Target, the flagellar protein FlgN from Planctomycetia: MNGNEVAALIQQRWEILDQLLSISRLQMTAIERGQMSELMRLLSEKQKPLNKLIELGNQIGVASADDSEDRYWDSNDIREQCRRQQDDCEKMNLELLAIEAECESKLSQNRDELRERLERVDSGWQAVSGYADHELHATSGGSLDLSSD

Starting binder, a 69-residue minibinder: MSKPEDYIDDAAEWLSVQRILLRRALFGPDPPDPDELEELAKRLEIIAEKAEESEEAFEKLEDELEEEE

Backbone model:
Amino acid sequence: MNGNEVAALIQQRWEILDQLLSISRLQMTAIERGQMSELMRLLSEKQKPLNKLIELGNQIGVASADDSEDRYWDSNDIREQCRRQQDDCEKMNLELLAIEAECESKLSQNRDELRERLERVDSGWQAVSGYADHELHATSGGSLDLSSD
Amino acid sequence: MSKPEDYIDDAAEWLSVQRILLRRALFGPDPPDPDELEELAKRLEIIAEKAEESEEAFEKLEDELEEEE
Repeated sequence: MNGNEVAALIQQRWEILDQLLSISRLQMTAIERGQMSELMRLLSEKQKPLNKLIELGNQIGVASADDSEDRYWDSNDIREQCRRQQDDCEKMNLELLAIEAECESKLSQNRDELRERLERVDSGWQAVSGYADHELHATSGGSLDLSSD
Repeated sequence: MSKPEDYIDDAAEWLSVQRILLRRALFGPDPPDPDELEELAKRLEIIAEKAEESEEAFEKLEDELEEEE
């Protein structure tokens, strides 16, 4: 595959990464606002561009089998443009991964908070003594209060 | 229909699977194993089907969070 064909694939990759970044930023906002229905919609919307990115990565991988240093290029301008777009893609990759990692961390925190609230409701205000020492009881290693229940 | 907290877990799993796919698409110099990709695609299809069912469950979860405020 010549350099013009590789450059076209990399441009398509850039466009898909831009789309994914836009969706991931909305994803972050939905998580921060507790909008779980919107989050699921965004995750569904993100799936098609992600599938295209994977397919495109396979095409670029095959084209890159010729090592870019040995690849035929119509001009040095095209070679430099392709390199700049690859550098842009690397910056976009890093930003996208950082946003996605932060999203997962915040979503895990939301899940933990919900779990704690449900456990207080379910397991029981009947065991109030355990409530006050739930995390601090790690110092004593547990209480044998069979009469409080 | 599943419990509301199960749909939070579904969202987290969906996000985690998408992150795996994203990392392979971005930093996988080796092409992914076609069988592995097919298995991940099947997992995503199952999750996506649940996503349509989950919209009502997430609305219920949001209601419960407001009650627990």

The site is a long helical surface. The binder's first helix covers hydrophobic target residues, including M40, L43, L50, I54, L97 and L107, and forms salt bridges with target E104, R111 and R115. Its second helix reaches target M36 and L114. All structures and outcomes here are computed predictions, not experimental measurements.

## Variant 1: L21W and L22V

In helix 1, binder L21 touches target L50 and I54, while binder L22 touches target L50, L96 and L97. How does the L21W/L22V variant bind compared with the starting design, the first reference?

Result: It is predicted to bind more weakly and is set aside. The model cannot place it reliably. Tryptophan may crowd the site, or the shorter valine may leave a gap.

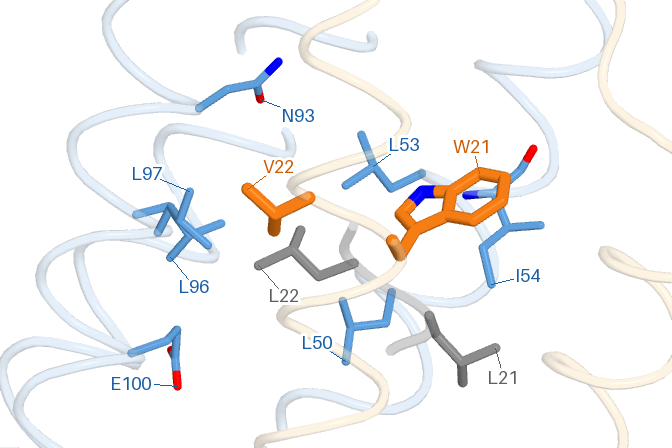
L21W and L22V near target L50, I54, L96 and L97, with old side chains gray, new ones orange and target residues blue. Dashes in these pictures mark polar contacts in a single prediction; a bond that most other predictions lack is treated as absent in the text.

## Variant 2: L37A and L65I

In helix 2, binder L37 rests on target I54, and binder L65 on target L114. Does the L37A/L65I variant bind less well than the reference?

Result: No, about as well in the prediction, and the reference stays. Neither new residue keeps a steady contact, suggesting that these leucines contribute little here.

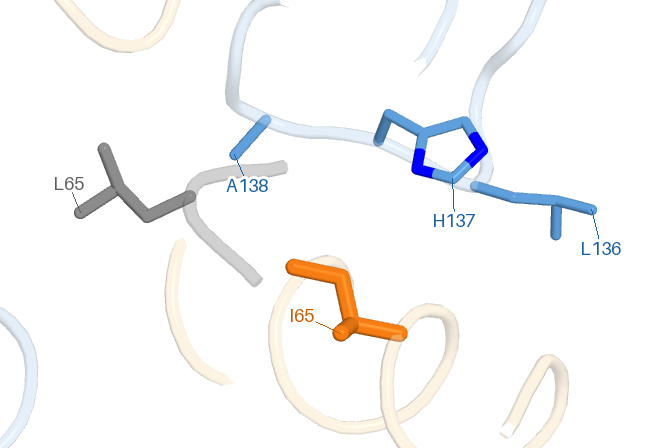
L65I near target L136, H137 and A138, with the old binder overlaid on the new pose.

## Variant 3: E62A and L65F

In helix 2, binder E62 hydrogen-bonds to the backbone of target M36, and binder L65 touches target L114. How would E62A and L65F change engagement?

Result: Predicted engagement is essentially unchanged, and neither change is kept. The hydrogen bond disappears, while binder F65 reaches target V121. The bond may be dispensable, or the new contact may offset its loss.

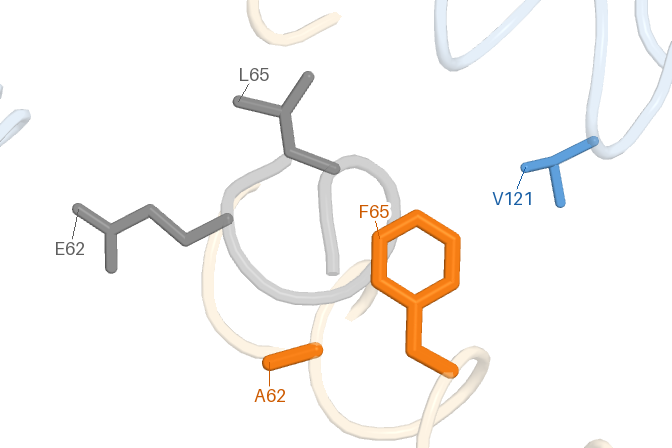
E62A and L65F with target V121, the old binder overlaid on the new pose.

## Variant 4: G28I and E62M

Binder G28, in the loop, has no steady target contact, while binder E62 bonds to the target M36 backbone. Were the binder to carry G28I and E62M, how would it fare?

Result: Far better, by prediction, and it becomes the reference. Binder I28 lies against target G57, and binder M62 only grazes target L114. Binder Y7 gains target M36 and M40, though some other contacts go. Added hydrophobic packing at both ends of helix 1 may explain the gain, but neither change is isolated.

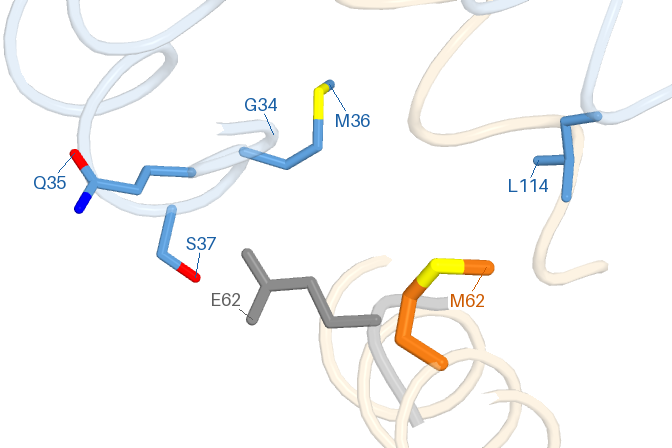
E62M with target M36, S37 and L114.

## Variant 5: I8D and Q18E

In helix 1, binder I8 contacts target M36, L107, N110 and R111. Binder Q18 lies against target L50 and hydrogen-bonds to target K46, Q47 and the L43 backbone. Which binds more tightly, the I8D/Q18E variant or the reference?

Result: The reference, by a large predicted margin, so it stays. No dependable binding arrangement emerges for the variant. Burying two carboxylates is probably costly, and glutamate lacks the amide that lets glutamine donate a hydrogen bond to a backbone carbonyl.

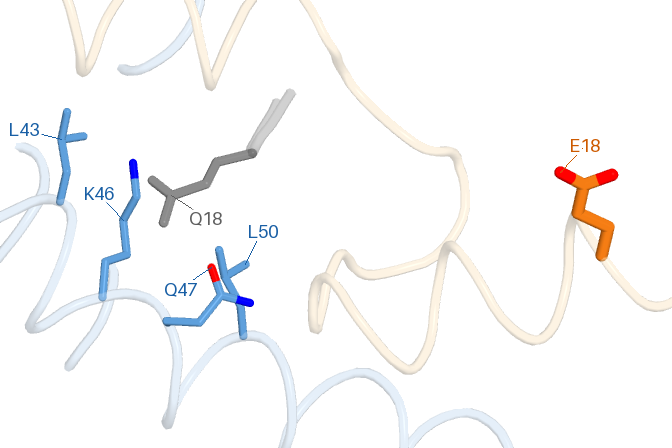
Q18E among target L43, K46, Q47 and L50, with the variant overlaid on the earlier design's pose.

## Variant 6: S16N and R19K

In helix 1, binder S16 hydrogen-bonds to target E104. Binder R19 forms a salt bridge with that glutamate and lies along target E100 and A101. How does binding compare after S16N and R19K?

Result: The variant is expected to bind much as the reference does, and is not kept. Binder N16 only brushes target E104. Binder K19 loses the packing but retains the salt bridge, which may be what matters most.

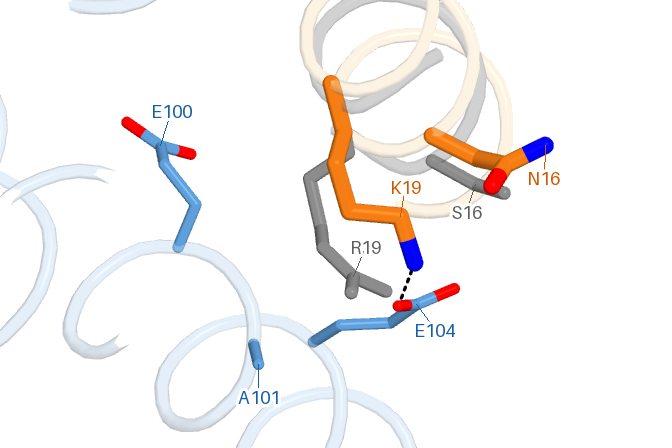
S16N and R19K beside target E100, A101 and E104.

## Variant 7: I8M and F58Y

Binder I8 touches target M36, L107, N110 and R111. Binder F58, in helix 2, also meets target M36. Does the I8M/F58Y variant bind less well than the reference?

Result: No, it is predicted to bind better, and both changes carry forward. Binder M8 keeps all those partners except target L107, and binder Y58 still meets target M36. The contacts do not explain the improvement.

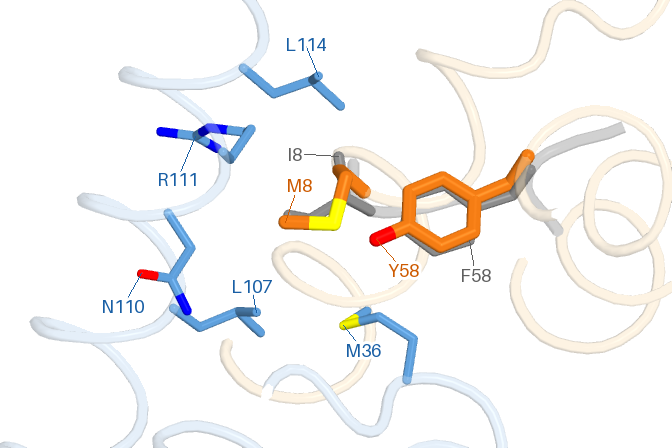
I8M and F58Y around target M36, L107, N110, R111 and L114.

## Variant 8: A12V and F27E

Binder A12, in helix 1, touches target L107 and R111, and binder F27, in the loop, touches target G57. What would A12V and F27E do to engagement?

Result: Computed engagement stays about level, so the reference holds. Valine keeps alanine's partners. Binder E27 makes no steady contact, but its neighbor I28 settles against target R13 and G57, possibly compensating.

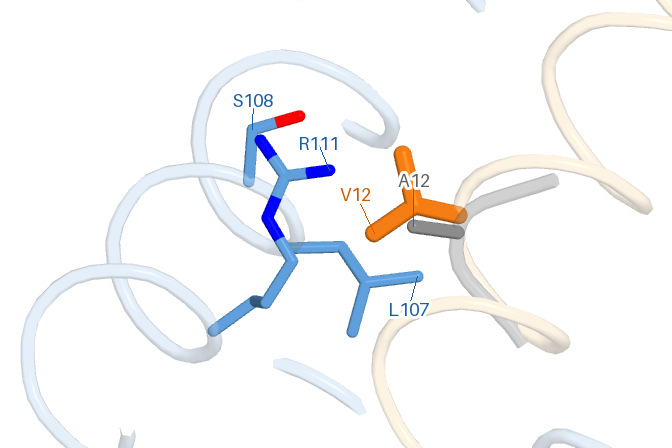
A12V beside target L107, S108 and R111.

## Variant 9: R23M and L37A

Binder R23, in helix 1, grazes target L97, and binder L37 rests on target I54. How would a binder carrying R23M and L37A fare?

Result: Worse than the reference in the model, so it is dropped. Both positions keep their partners, but binder R19 stops packing against target E104. L37A was tolerated in variant 2, which casts suspicion on R23M, although the different backgrounds leave this uncertain.

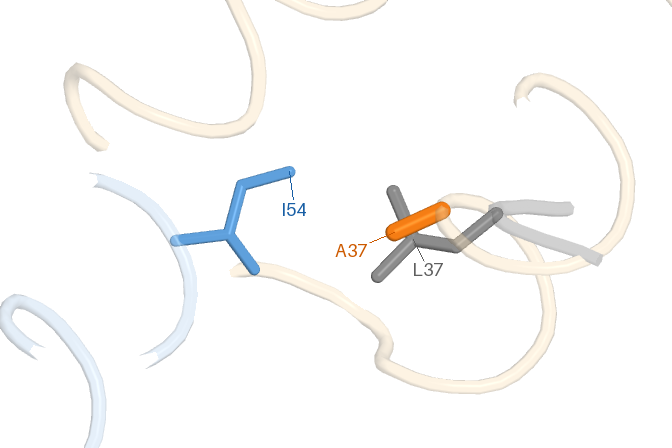
L37A beside target I54.

## Variant 10: A11L and L21Y

In helix 1, binder A11 touches target M40, and binder L21 touches target L50. Between the A11L/L21Y variant and the reference, which binds more tightly?

Result: The variant, as modelled, and it becomes the reference. Binder L11 spans target M36, L39 and M40. Binder Y21 contacts target L50 and I54 and hydrogen-bonds to target N51, while binder Y7 gains a bond to the target M36 backbone. Leucine plausibly fills hydrophobic space that alanine left open, though either change could contribute.

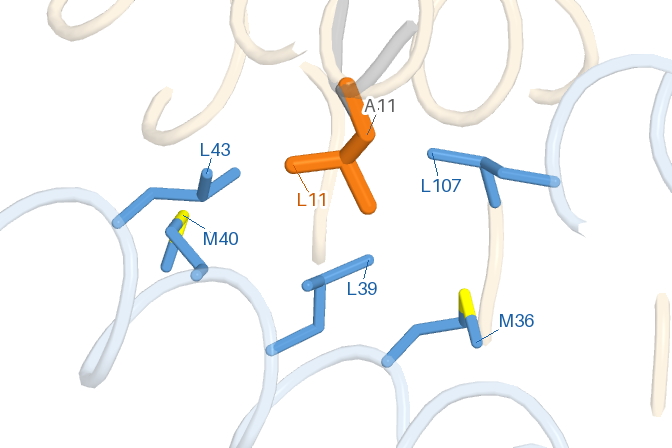
A11L among target M36, L39, M40, L43 and L107.

## Variant 11: P4E and S54T

Neither binder P4, in helix 1, nor binder S54, in helix 2, steadily touches the target. How does the P4E/S54T variant bind relative to the reference?

Result: Its predicted binding is about the same, and it is not adopted. The new residues also stay off the target, which probably explains the lack of effect.

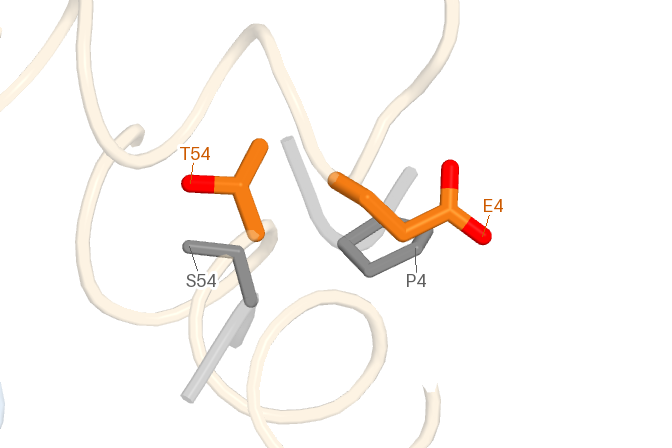
P4E and S54T, with no target residue close enough to draw.

## Variant 12: A12V and Y21L

Binder A12 touches target L107. Binder Y21 lies on target L50 and I54 and bonds to target N51. Does the A12V/Y21L variant bind less well?

Result: No, it is computed to bind about as well, and the reference remains. Binder V12 adds target R111, while binder L21 keeps the hydrophobic contacts without the hydrogen bond. That bond looks optional, hinting that A11L mattered more in variant 10, unless valine compensates here.

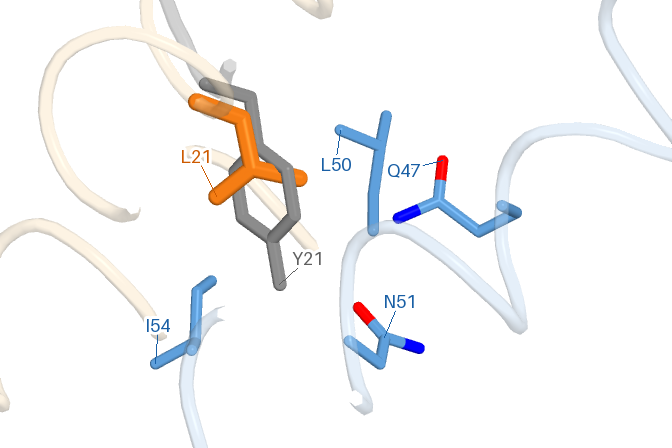
Y21L near target Q47, L50, N51 and I54.

## Variant 13: E55M and Y58L

In helix 2, binder E55 hydrogen-bonds to target S37 and touches target M40, while binder Y58 meets target M36 and L114. How would E55M and Y58L alter engagement?

Result: They leave predicted engagement about unchanged and are not kept. Binder L58 has no lasting contact, but binder M55 covers target M36 and M40, and binder M8 gains target L114. Losses and gains may cancel.

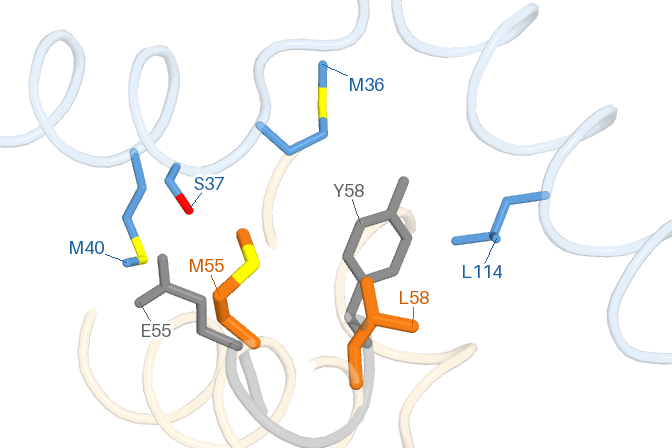
E55M and Y58L near target M36, S37, M40 and L114.

## Variant 14: A12I and E69N

Binder A12 touches target L107, and the binder's terminal E69 has no steady partner. With A12I and E69N, how would the binder fare?

Result: It is expected to be on par with the reference, which stays. Binder I12 reaches target L107, S108 and R111, while binder N69 remains free. Extra contact at position 12 seems to add little.

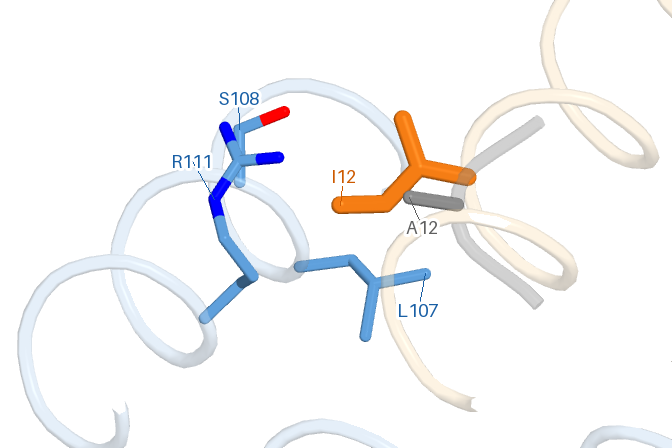
A12I beside target L107, S108 and R111.

## Variant 15: L15E and M62Y

Binder L15, midway along helix 1, sits against target L43, C103, E104 and L107. Binder M62 skims target L114. Which binds more tightly, the L15E/M62Y variant or the reference?

Result: Neither; the predictions look equivalent, and the reference stands. Binder Y62 has no steady contact. Binder E15 keeps leucine's partners despite lying near the like charges of target E100 and E104. Its methylene groups may supply enough packing, but the contacts do not explain why the charge is tolerated.

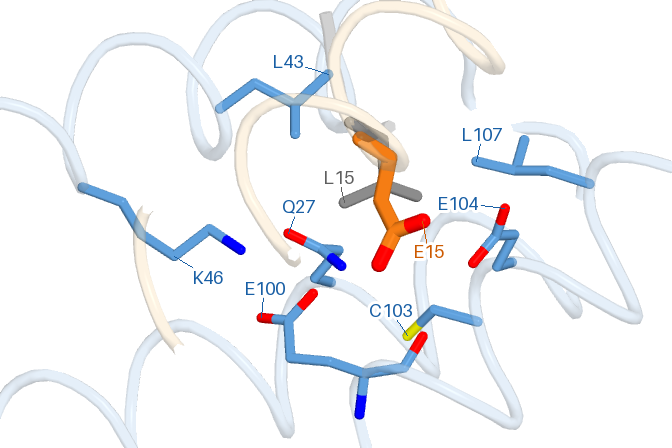
L15E among target L43, K46, E100, C103, E104 and L107.

## Variant 16: L15G and A25F

Binder L15 contacts target L43, C103, E104 and L107, and binder A25, late in helix 1, contacts target L53 and I54. How does the L15G/A25F variant compare with the reference?

Result: It is predicted to bind far more weakly and is discarded. Binder G15 merely brushes target L43. Binder F25 keeps alanine's partners and adds a backbone hydrogen bond to target N93. Glycine, unlike glutamate, probably leaves a cavity and loosens the helix, though the bulky phenylalanine may share the blame.

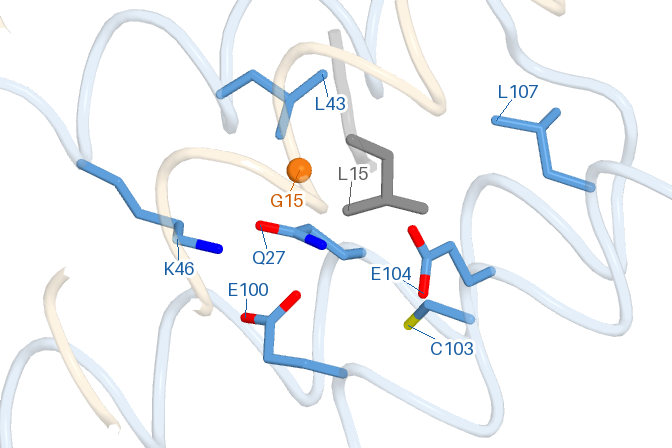
L15G among target L43, C103, E104 and L107.

## Variant 17: F27V and L65N

Binder F27 lies against target G57 and N58, and binder L65 grazes target R117. Does the F27V/L65N variant bind less well than the reference?

Result: Yes, less well in the prediction, so the reference is retained. Neither new residue holds a contact. Binder L22 loses target L97 and binder L26 loses target L53, despite new contacts nearby with target R13 and I60. Since F27E was tolerated in variant 8, this disturbed packing is a likelier cause than loss of the ring alone, and L65N may contribute.

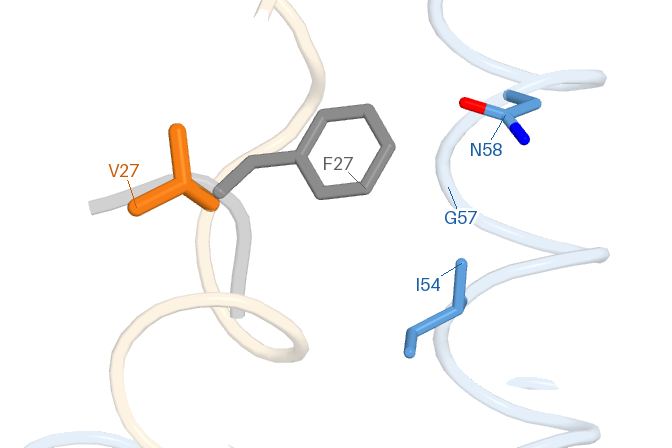
F27V near target I54, G57 and N58.

## What this target wants

The best design comes from variant 10 and is predicted to bind far better than the start. It carries I8M, A11L, L21Y, G28I, F58Y and E62M.

Final sequence: MSKPEDYMDDLAEWLSVQRIYLRRALFIPDPPDPDELEELAKRLEIIAEKAEESEEAYEKLMDELEEEE

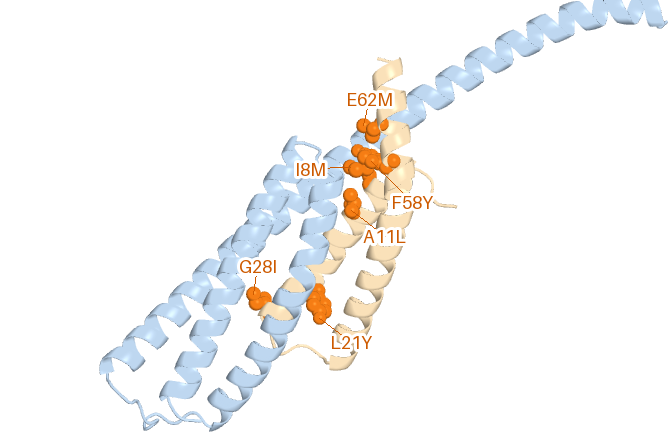
The final complex, with the target pale blue, the binder pale orange and side chains that differ from the start as orange spheres.

The predictions favor a continuous, mostly hydrophobic face on helix 1. At one end, binder Y7, M8, L11 and W14 supply sizable nonpolar or aromatic groups to the patch around target M36 and M40. In the middle, binder position 15 appears to need a side chain long enough to reach target L43 and L107. Farther along, leucine or tyrosine at binder position 21, with L22, A25 and L26, covers target L50, L53, I54 and L97. Isoleucine at binder position 28 and methionine at 62 are favored as a pair, although neither holds a steady contact in the final complex.

The favored polar pattern has a glutamine at binder position 18 bonding to target K46 and the L43 backbone, a positive residue at 19 facing target E104, and an acidic one at 9 facing target R111 and R115, though position 9 was never varied. Binder positions 4, 12, 54 and 69 seem indifferent to the changes tried.

The predictions most strongly disfavor acids at binder positions 8 and 18 together, and glycine at 15 with phenylalanine at 25. They also disfavor L21W with L22V, R23M with L37A, and F27V with L65N. Each warning applies to the pair, since none of these changes was made alone.